Antibody variants against a bacterial lysozyme

The target was a lysozyme from Pseudomonadota, and the sequence used may represent a single domain of the protein. The antibody's site lay mainly across helices from the two ends of that sequence, together with a loop following the N-terminal helix and the C-terminal tail.

Target sequence: MSESIRIATPLTKLSEGLRLRSYVCPAGKLTIGYGHTGYDVTPGLTITQERADALLEADLAKALAGVRKYVHVPLTAQQEAALVDFVFNLGAERLRTSTLLRLLNSGNYASVSTQLPRWVYGEVNGKAKRLPGLIVRRRANVAMWETRS

Starting antibody Fv: VH: DVQLQESGPSLVKPSQTLSLTCSVTGDSITGGYGSWIRKFPGNRLEYMGYVLDEESIYYNPSLKSRISITRDTSKNQYYLDLNSVTTEDTATYYCANLYLEYWGQGTLVTVSA VL: DIVLTQSPATLSVTPGNSVSLSCRASQSIYIFLHWYQQKSHESPRLLIKYASNLESGIPSRFRGRGRGTRFRLSINSVETEDFGMYFCQQSQNLPFTFGGGTKLEIK

Predicted complex (target, then binder):
């Protein structure tokens, strides 16, 4: 397990919450565990805590792969962890097309702290709306990005 | 500025249900988390749990059979119910956001016959 | 549950002197340790997140450090408004847990 996944795990667990029985998320996807989606999630599915943890580890590994695919500059473990949580929450495509990524890849590390707070919108009744949970999550991502080792 | 304020009875009898309200002003609670924390006499703090929505709720296992945390987005409020209280549940009760960055003022609840 | 042990329980200091408060975790919590101040009849106030990140609006005389199981909060040149209770809190695992507190009082 990479250090950045170890650092990201408590943040992602807290921000996603835990459900041991499948449900339909606001985006219309069957979801279980710590925000896990996929064809392996069926209506009425229940899982153990241990299975939820395993799914989370695998999903964080996918997020990390996305971060490493698109970020071409060196990152500390804490910086990488912040982006792992970002990609876990919003997807690698959102990172790929972002002004955040363009500025970071040009060597502008400081800009990440100003770009992360922009990512606070979710869909409520078909409309984009600033969500308090995302505002708080982005603040945690910024704090982690700015953590000195 | 987001502000949280706890309200409810200051005295509850043993075996009854302690019920508290957290009123939030300055932002909507939709898509946000509400946490409950209590501080016992002697300065011991205990995290009680959180609610995001009806599908995403956490309860401290020490309270699991007795606790319920809910919300009403139309009133912009969170709620705490603690069943079957004893004098050991006497504490100051706080609501806070998920990362405990800002807290309400706290409300003292005394459990006494 | 992760146990946090704070020491000392009480710390008496003359304003202008510096102090260091200790928090020890029963298992590794990496950097997921946060510090709060609570004065009489007030709610807790967040000082430091993630072991070392100073919260906005908190004076720079506060400094946190540590990783793993051992953490310290330092206050350089204590001011009269700094007296009160200090708590550490971990967010590595749910439930979040708190230390027993250190009372900072005037000598």
């Amino acid at each position: 397990m990479s250090e950045s996944i170890r650092i990201a795990t408590p943040l992602t667990k807290l921000s996603e919450g835990l459900r041991l029985r499948s449900y339909v998320c606001p985006a219309g996807k069957l979801t279980i565990g710590y925000g896990h989606t996929g064809y392996d999630v069926t209506p009425g599915l229940t899982i153990t805590q241990e299975r939820a943890d395993a799914l989370l580890e695998a999903d964080l590994a996918k997020a990390l792969a996305g971060v490493r695919k698109y970020v071409h500059v060196p990152l500390t473990a804490q910086q990488e962890a912040a982006l792992v949580d970002f990609v876990f929450n919003l997807g690698a495509e959102r990172l790929r097309t972002s002004t955040l990524l363009r500025l970071l890849n040009s060597g502008n590390y400081a800009s990440v702290s100003t770009q992360l707070p922009r990512w606070v919108y979710g869909e409520v009744n078909g409309k984009a709306k600033r969500l308090p949970g995302l505002i708080v999550r982005r603040r945690a991502n910024v704090a982690m990005w700015e953590t000195r080792s | 500025d987001v502000q949280l304020q706890e309200s409810g009875p200051s005295l509850v009898k043993p075996s009854q249900t302690l019920s508290l309200t957290c009123s939030v002003t300055g932002d909507s609670i939709t898509g946000g988390y509400g946490s409950w924390i209590r501080k016992f006499p002697g300065n011991r703090l205990e995290y009680m749990g959180y609610v995001l929505d009806e599908e995403s709720i956490y309860y401290n296992p020490s309270l699991k059979s007795r606790i319920s945390i809910t919300r009403d987005t139309s009133k912009n409020q969170y709620y705490l119910d603690l069943n079957s209280v004893t004098t050991e549940d006497t504490a100051t009760y706080y609501c806070a956001n998920l990362y405990l960055e800002y807290w309400g003022q706290g409300t003292l609840v005394t459990v006494s016959a | 549950d992760i146990v946090l042990t704070q020491s000392p329980a009480t710390l008496s200091v003359t304003p202008g002197n510096s102090v260091s408060l200790s928090c020890r975790a029963s298992q590794s919590i990496y950097i997921f340790l946060h510090w709060y101040q609570q004065k009489s009849h007030e709610s807790p106030r967040l000082l430091i997140k993630y072991a070392s990140n100073l919260e906005s609006g908190i004076p720079s005389r506060f400094r946190g450090r540590g990783r793993g199981t051992r953490f310290r909060l330092s206050i350089n040149s204590v001011e009269t408004e700094d007296f009160g209770m200090y708590f550490c809190q971990q967010s590595q695992n749910l439930p979040f847990t708190f230390g027993g507190g250190t009372k900072l009082e005037i000598k």

Residues are numbered sequentially along each chain, without an antibody numbering scheme. All structures and binding effects described here were computed, and experiments would be needed to confirm them.

In the starting model, heavy-chain L98 and Y99 and light-chain F96 gathered around target L14, while light-chain F32 and Y50 covered a nonpolar stretch formed by target I7, P10, A143 and M144. Salt bridges joined heavy-chain E55 to target R19, heavy-chain E101 to target R139, and light-chain R67 to target E3. Each variant was made from the best design so far and compared with it.

The heavy-chain Y33H mutation, in CDR-H1, was expected to give a stronger binder than the starting design. The tyrosine had rested against target S15 and hydrogen-bonded to its backbone, whereas the histidine only grazed target L14 and S15. The contacts therefore did not explain the gain, although a smaller ring may have let the surrounding loops settle more comfortably. H33 was carried forward.

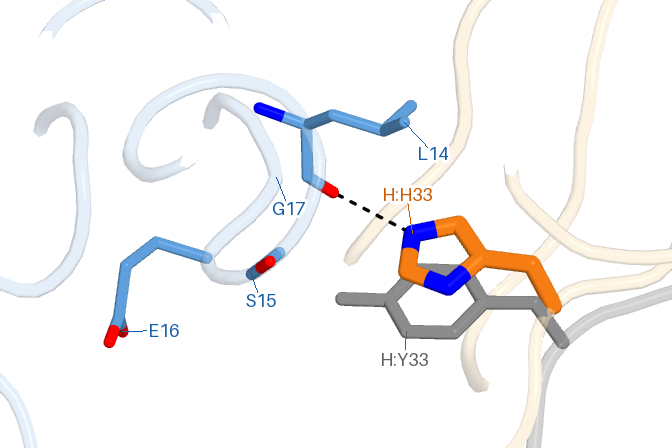
Heavy-chain Y33H is shown with the old side chain in gray, the new one in orange, and target L14, S15, E16 and G17 in blue. In every panel, a dashed line is a polar contact in that particular model; the text follows the consensus of the predictions, so the two can differ.

With light-chain Y30F, in CDR-L1, the antibody was expected to be a weaker binder. The tyrosine had by then made only glancing contact with target R6, and the phenylalanine lay against target I7 instead. The lost hydroxyl may have suited a partly exposed position near an arginine, though no hydrogen bond supported that reading. Y30 was retained.

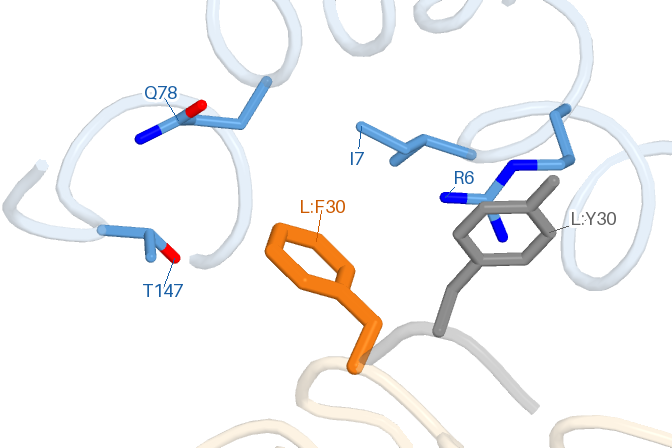
Light-chain Y30F is shown with target R6, I7, Q78 and T147.

Heavy-chain Y99W, in CDR-H3, was expected to be a much weaker binder. The tyrosine had fitted among target L11, L14, V136 and A140, a hydrophobic patch shared between the helices. The tryptophan variant could not be placed reliably on the target, so its contacts were unknown. Its double ring may have been too bulky for the space, and the mutation was dropped.

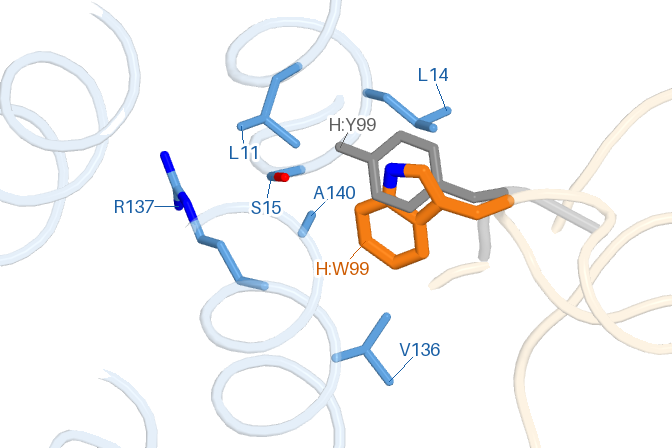
Heavy-chain Y99W is shown among target L11, L14, S15, V136, R137 and A140.

A much weaker binder was also expected from heavy-chain Y99M. Again, no dependable binding arrangement emerged to replace the tyrosine's fit against target L11, L14, V136 and A140. Excess bulk could hardly account for methionine, whose flexible, unbranched chain may instead have lacked a suitable shape. Hydrophobic character alone seemed insufficient, and Y99 stayed.

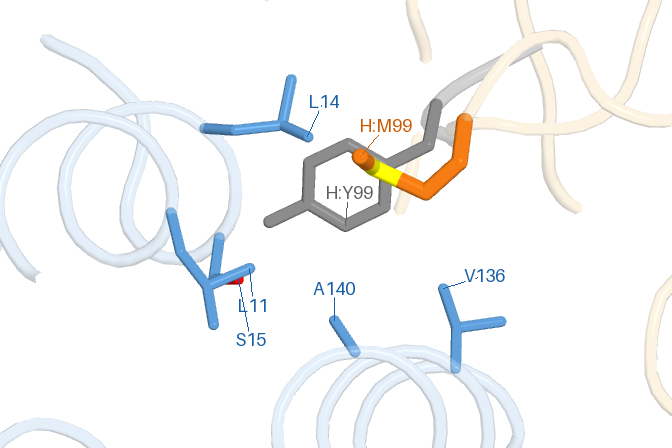
Heavy-chain Y99M is shown with target L11, L14, S15, V136 and A140.

Heavy-chain G32T, in CDR-H1, left the expected binding strength about the same. The glycine had only brushed target P132 and G133, while the threonine sat against P132. Elsewhere, heavy-chain D27 also met that proline, light-chain I31 reached target M144, and light-chain L94 reached target L14, but light-chain N53 lost its hydrogen bond to target T147. These changes may have offset one another, and the mutation was not adopted.

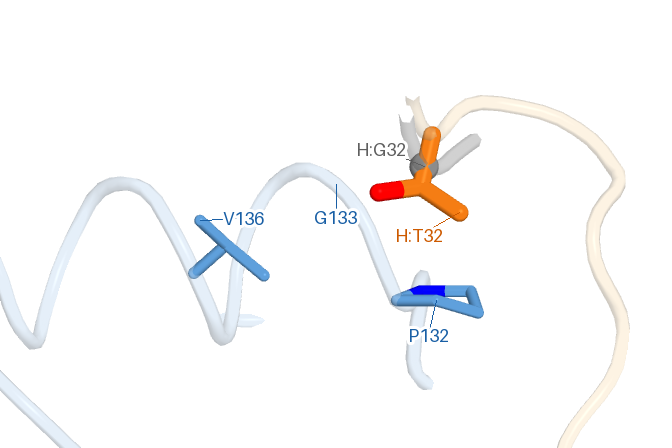
Heavy-chain G32T is shown beside target P132, G133 and V136.

The light-chain F32Y variant, in CDR-L1, was expected to be a stronger binder. The phenylalanine had made nonpolar contacts with target I7, P10 and M144. The tyrosine kept I7 and P10, exchanged M144 for L11, and added hydrogen bonds to the target backbone at I7 and L11. Light-chain N53 also came to rest on target A143. The hydroxyl probably helped by fastening an already well-seated ring to the helix backbone. This variant became the best design so far.

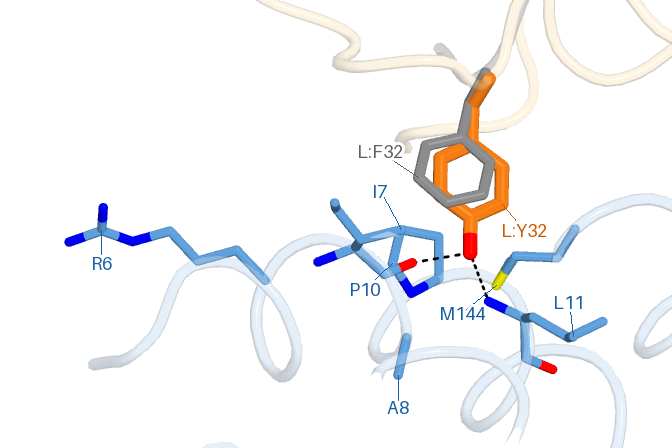
Light-chain F32Y is shown with target R6, I7, A8, P10, L11 and M144.

Heavy-chain Y99F was expected to bind about as well as the best design so far. In that design, the tyrosine had contacted target L14 and V136 and hydrogen-bonded to target S15. The phenylalanine gave up the hydrogen bond, kept both nonpolar contacts and added target L11. The hydroxyl thus appeared dispensable here, perhaps because the extra packing made up for it. Y99 was kept.

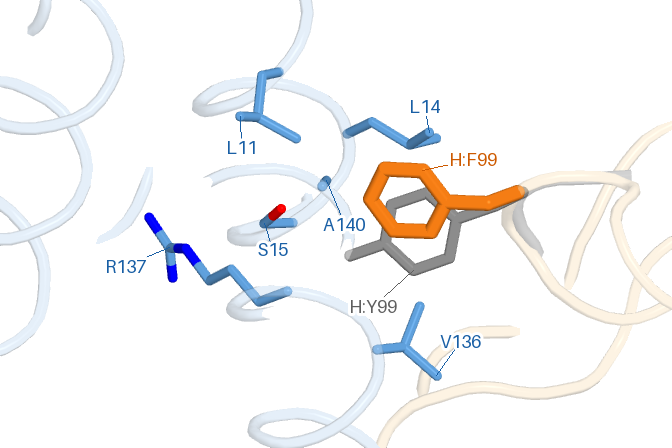
Heavy-chain Y99F is shown among target L11, L14, S15, V136, R137 and A140.

In CDR-L2, light-chain N53V was expected to produce a stronger binder. The asparagine had by then been touching only target A143, without the hydrogen bonds it made at the start. The valine lay against target A143, E146 and T147. Light-chain CDR-L1 gained contacts too, with Y30 meeting target I7, I31 meeting target S149, and Y32 meeting target M144. A compact, branched, nonpolar side chain plausibly fitted the end of this helix better than an amide with no partner on the target. V53 was carried forward alongside heavy-chain H33 and light-chain Y32.

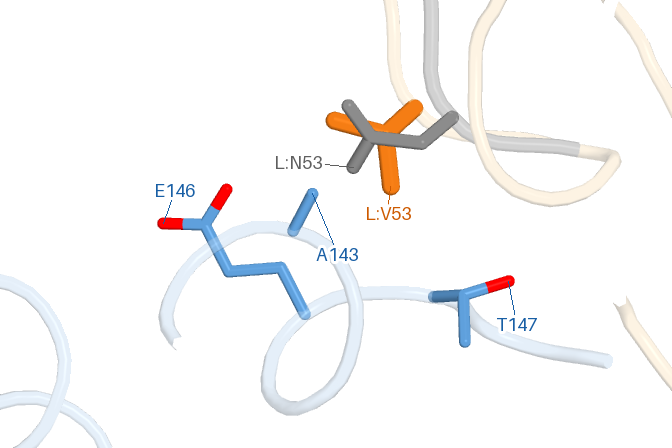
Light-chain N53V is shown next to target A143, E146 and T147.

Little change in binding was expected from light-chain Q92Y, in CDR-L3. The glutamine had scarcely reached target P10, and the tyrosine made fuller contact with it. Aromatic rings often pair well with proline, but light-chain Y32 already lay against this one, which may have left little to gain. Q92 remained.

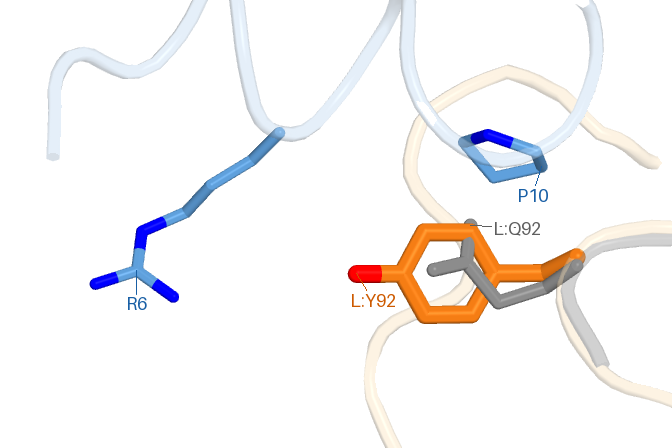
Light-chain Q92Y is shown with target R6 and P10.

Light-chain Y50I, in CDR-L2, was expected to make the antibody a far weaker binder. The tyrosine had covered target A143, and its backbone had hydrogen-bonded to target T147. With isoleucine, the model gave no trustworthy placement of the antibody. A shorter side chain branching close to the backbone may have failed to replace the flat ring or disturbed the loop, even though branching had suited nearby light-chain position 53. Y50 was retained.

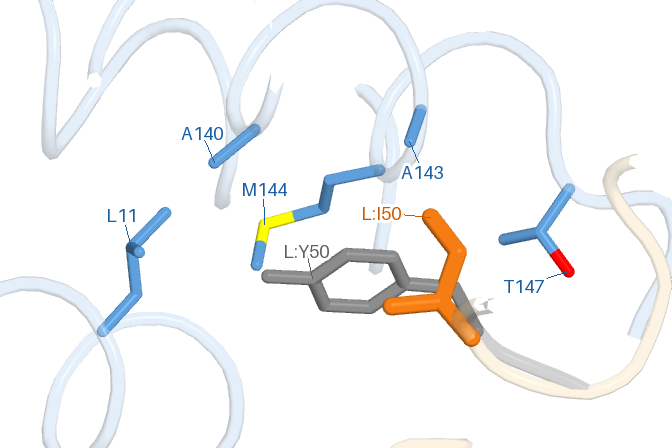
Light-chain Y50I, overlaid on the earlier design's pose, is shown with target L11, A140, A143, M144 and T147.

The reversal, light-chain Y32F, was expected to be a weaker binder. The ring still touched target I7, P10 and M144, but the contact with target L11 and the hydrogen bonds to the I7 and L11 backbone disappeared. Light-chain Y30 also lost target I7, light-chain I31 lost target S149, and the light-chain Y50 backbone lost its bond to target T147. Together with the forward mutation, this suggested that the hydroxyl mattered and might help seat neighboring residues. Y32 stayed.

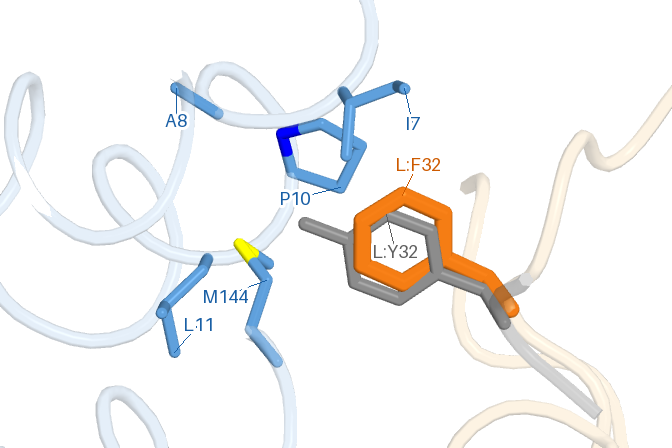
Light-chain Y32F is shown with target I7, A8, P10, L11 and M144.

Heavy-chain Y102R, in CDR-H3, was expected to be neither a stronger nor a weaker binder. The tyrosine had hydrogen-bonded to target R139, while the arginine, which shares that residue's positive charge, made no lasting contact with the target. Heavy-chain D27 gained a salt bridge to target R130 and contact with target P132, and heavy-chain G31 formed a backbone hydrogen bond with target G133. Light-chain I31 lost target S149. The gains in CDR-H1 may have balanced the losses, and the mutation was set aside.

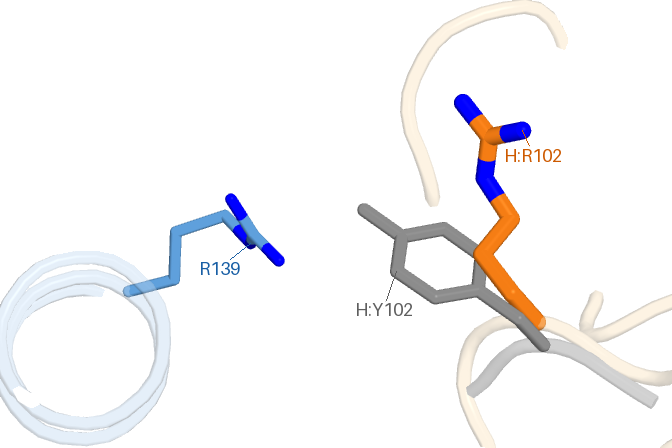
Heavy-chain Y102R is shown beside target R139.

For heavy-chain Y99L, expected binding was essentially unchanged. The leucine kept the tyrosine's contact with target V136 but lost target L14 and the hydrogen bond to target S15. Meanwhile, the backbones of heavy-chain G31 and target G133 formed a hydrogen bond, light-chain Y50 reached target A140, and light-chain L94 reached target L14. An aromatic ring was apparently not essential when other residues could take up contacts. Leucine's branched shape may have served better than methionine's, although methionine had been tried before the two light-chain mutations were adopted. Y99 was left in place.

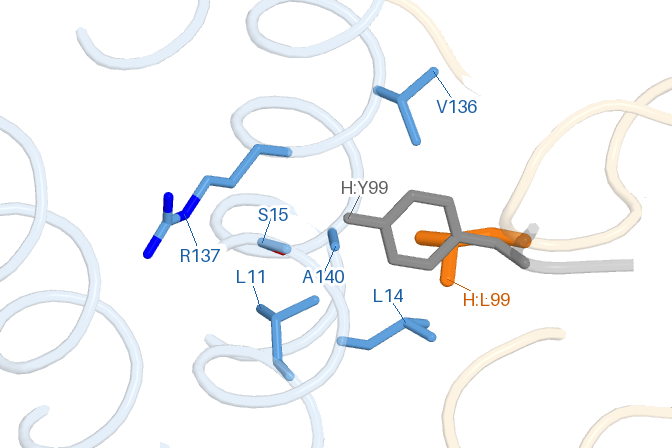
Heavy-chain Y99L is shown among target L11, L14, S15, V136, R137 and A140.

A weaker binder was expected from heavy-chain L98V, in CDR-H3. Both side chains touched target L14, and the only contact lost was elsewhere, between light-chain I31 and target S149. The contacts offered little explanation, though the shorter valine may have met L14 less snugly. L98 was kept.

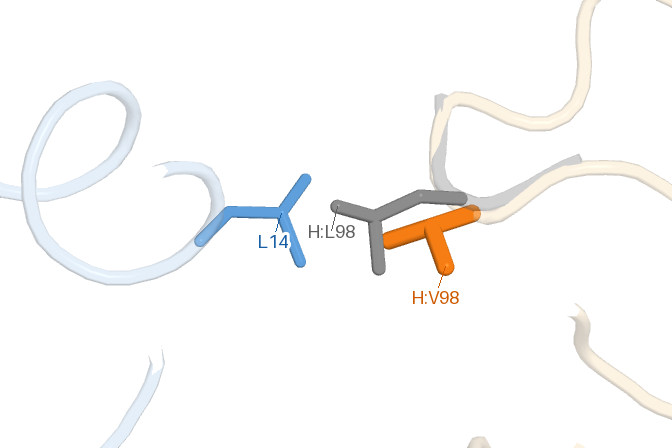
Heavy-chain L98V is shown with target L14.

The best design overall combined heavy-chain Y33H with light-chain F32Y and N53V. It was expected to be a much stronger binder than the starting antibody, and its interface was predicted with confidence.

Final design: VH: DVQLQESGPSLVKPSQTLSLTCSVTGDSITGGHGSWIRKFPGNRLEYMGYVLDEESIYYNPSLKSRISITRDTSKNQYYLDLNSVTTEDTATYYCANLYLEYWGQGTLVTVSA VL: DIVLTQSPATLSVTPGNSVSLSCRASQSIYIYLHWYQQKSHESPRLLIKYASVLESGIPSRFRGRGRGTRFRLSINSVETEDFGMYFCQQSQNLPFTFGGGTKLEIK

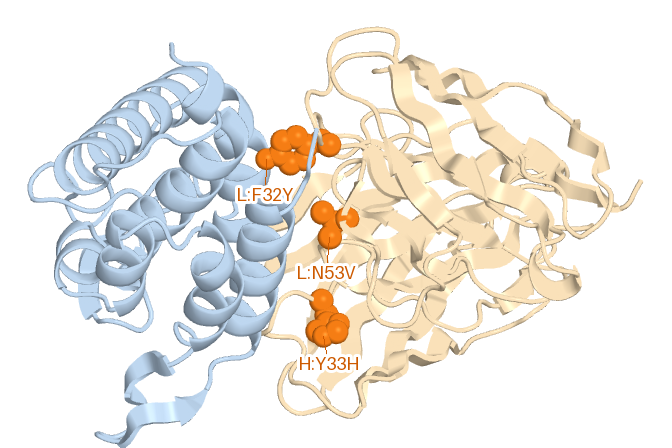
The whole final complex is shown with the target in pale blue, the antibody in pale orange, and the side chains that differ from the start as orange spheres.

Taken together, the predictions favored a binder that covered the target's nonpolar helical surface with closely fitting side chains. On the light chain, they favored tyrosine at 32 to bond with the target backbone at I7 and L11, tyrosine at 50 over target A143, and a compact valine at 53 against target A143, E146 and T147. On the heavy chain, they favored histidine over tyrosine at 33, leucine at 98 against target L14, and tyrosine, phenylalanine or leucine at 99 against target V136. Around this core, the final model had salt bridges from heavy-chain D53 and E55 to target R19, heavy-chain E55 to target R21, heavy-chain E101 to target R139, and light-chain R67 to target E3, although no variant tested them.

Larger side chains at heavy-chain 32 and light-chain 92 brought no predicted benefit, nor did arginine at heavy-chain 102. The predictions argued against removing the hydroxyl at light-chain 30 or 32 and against shortening heavy-chain 98 to valine. They argued most strongly against tryptophan or methionine at heavy-chain 99 and isoleucine at light-chain 50.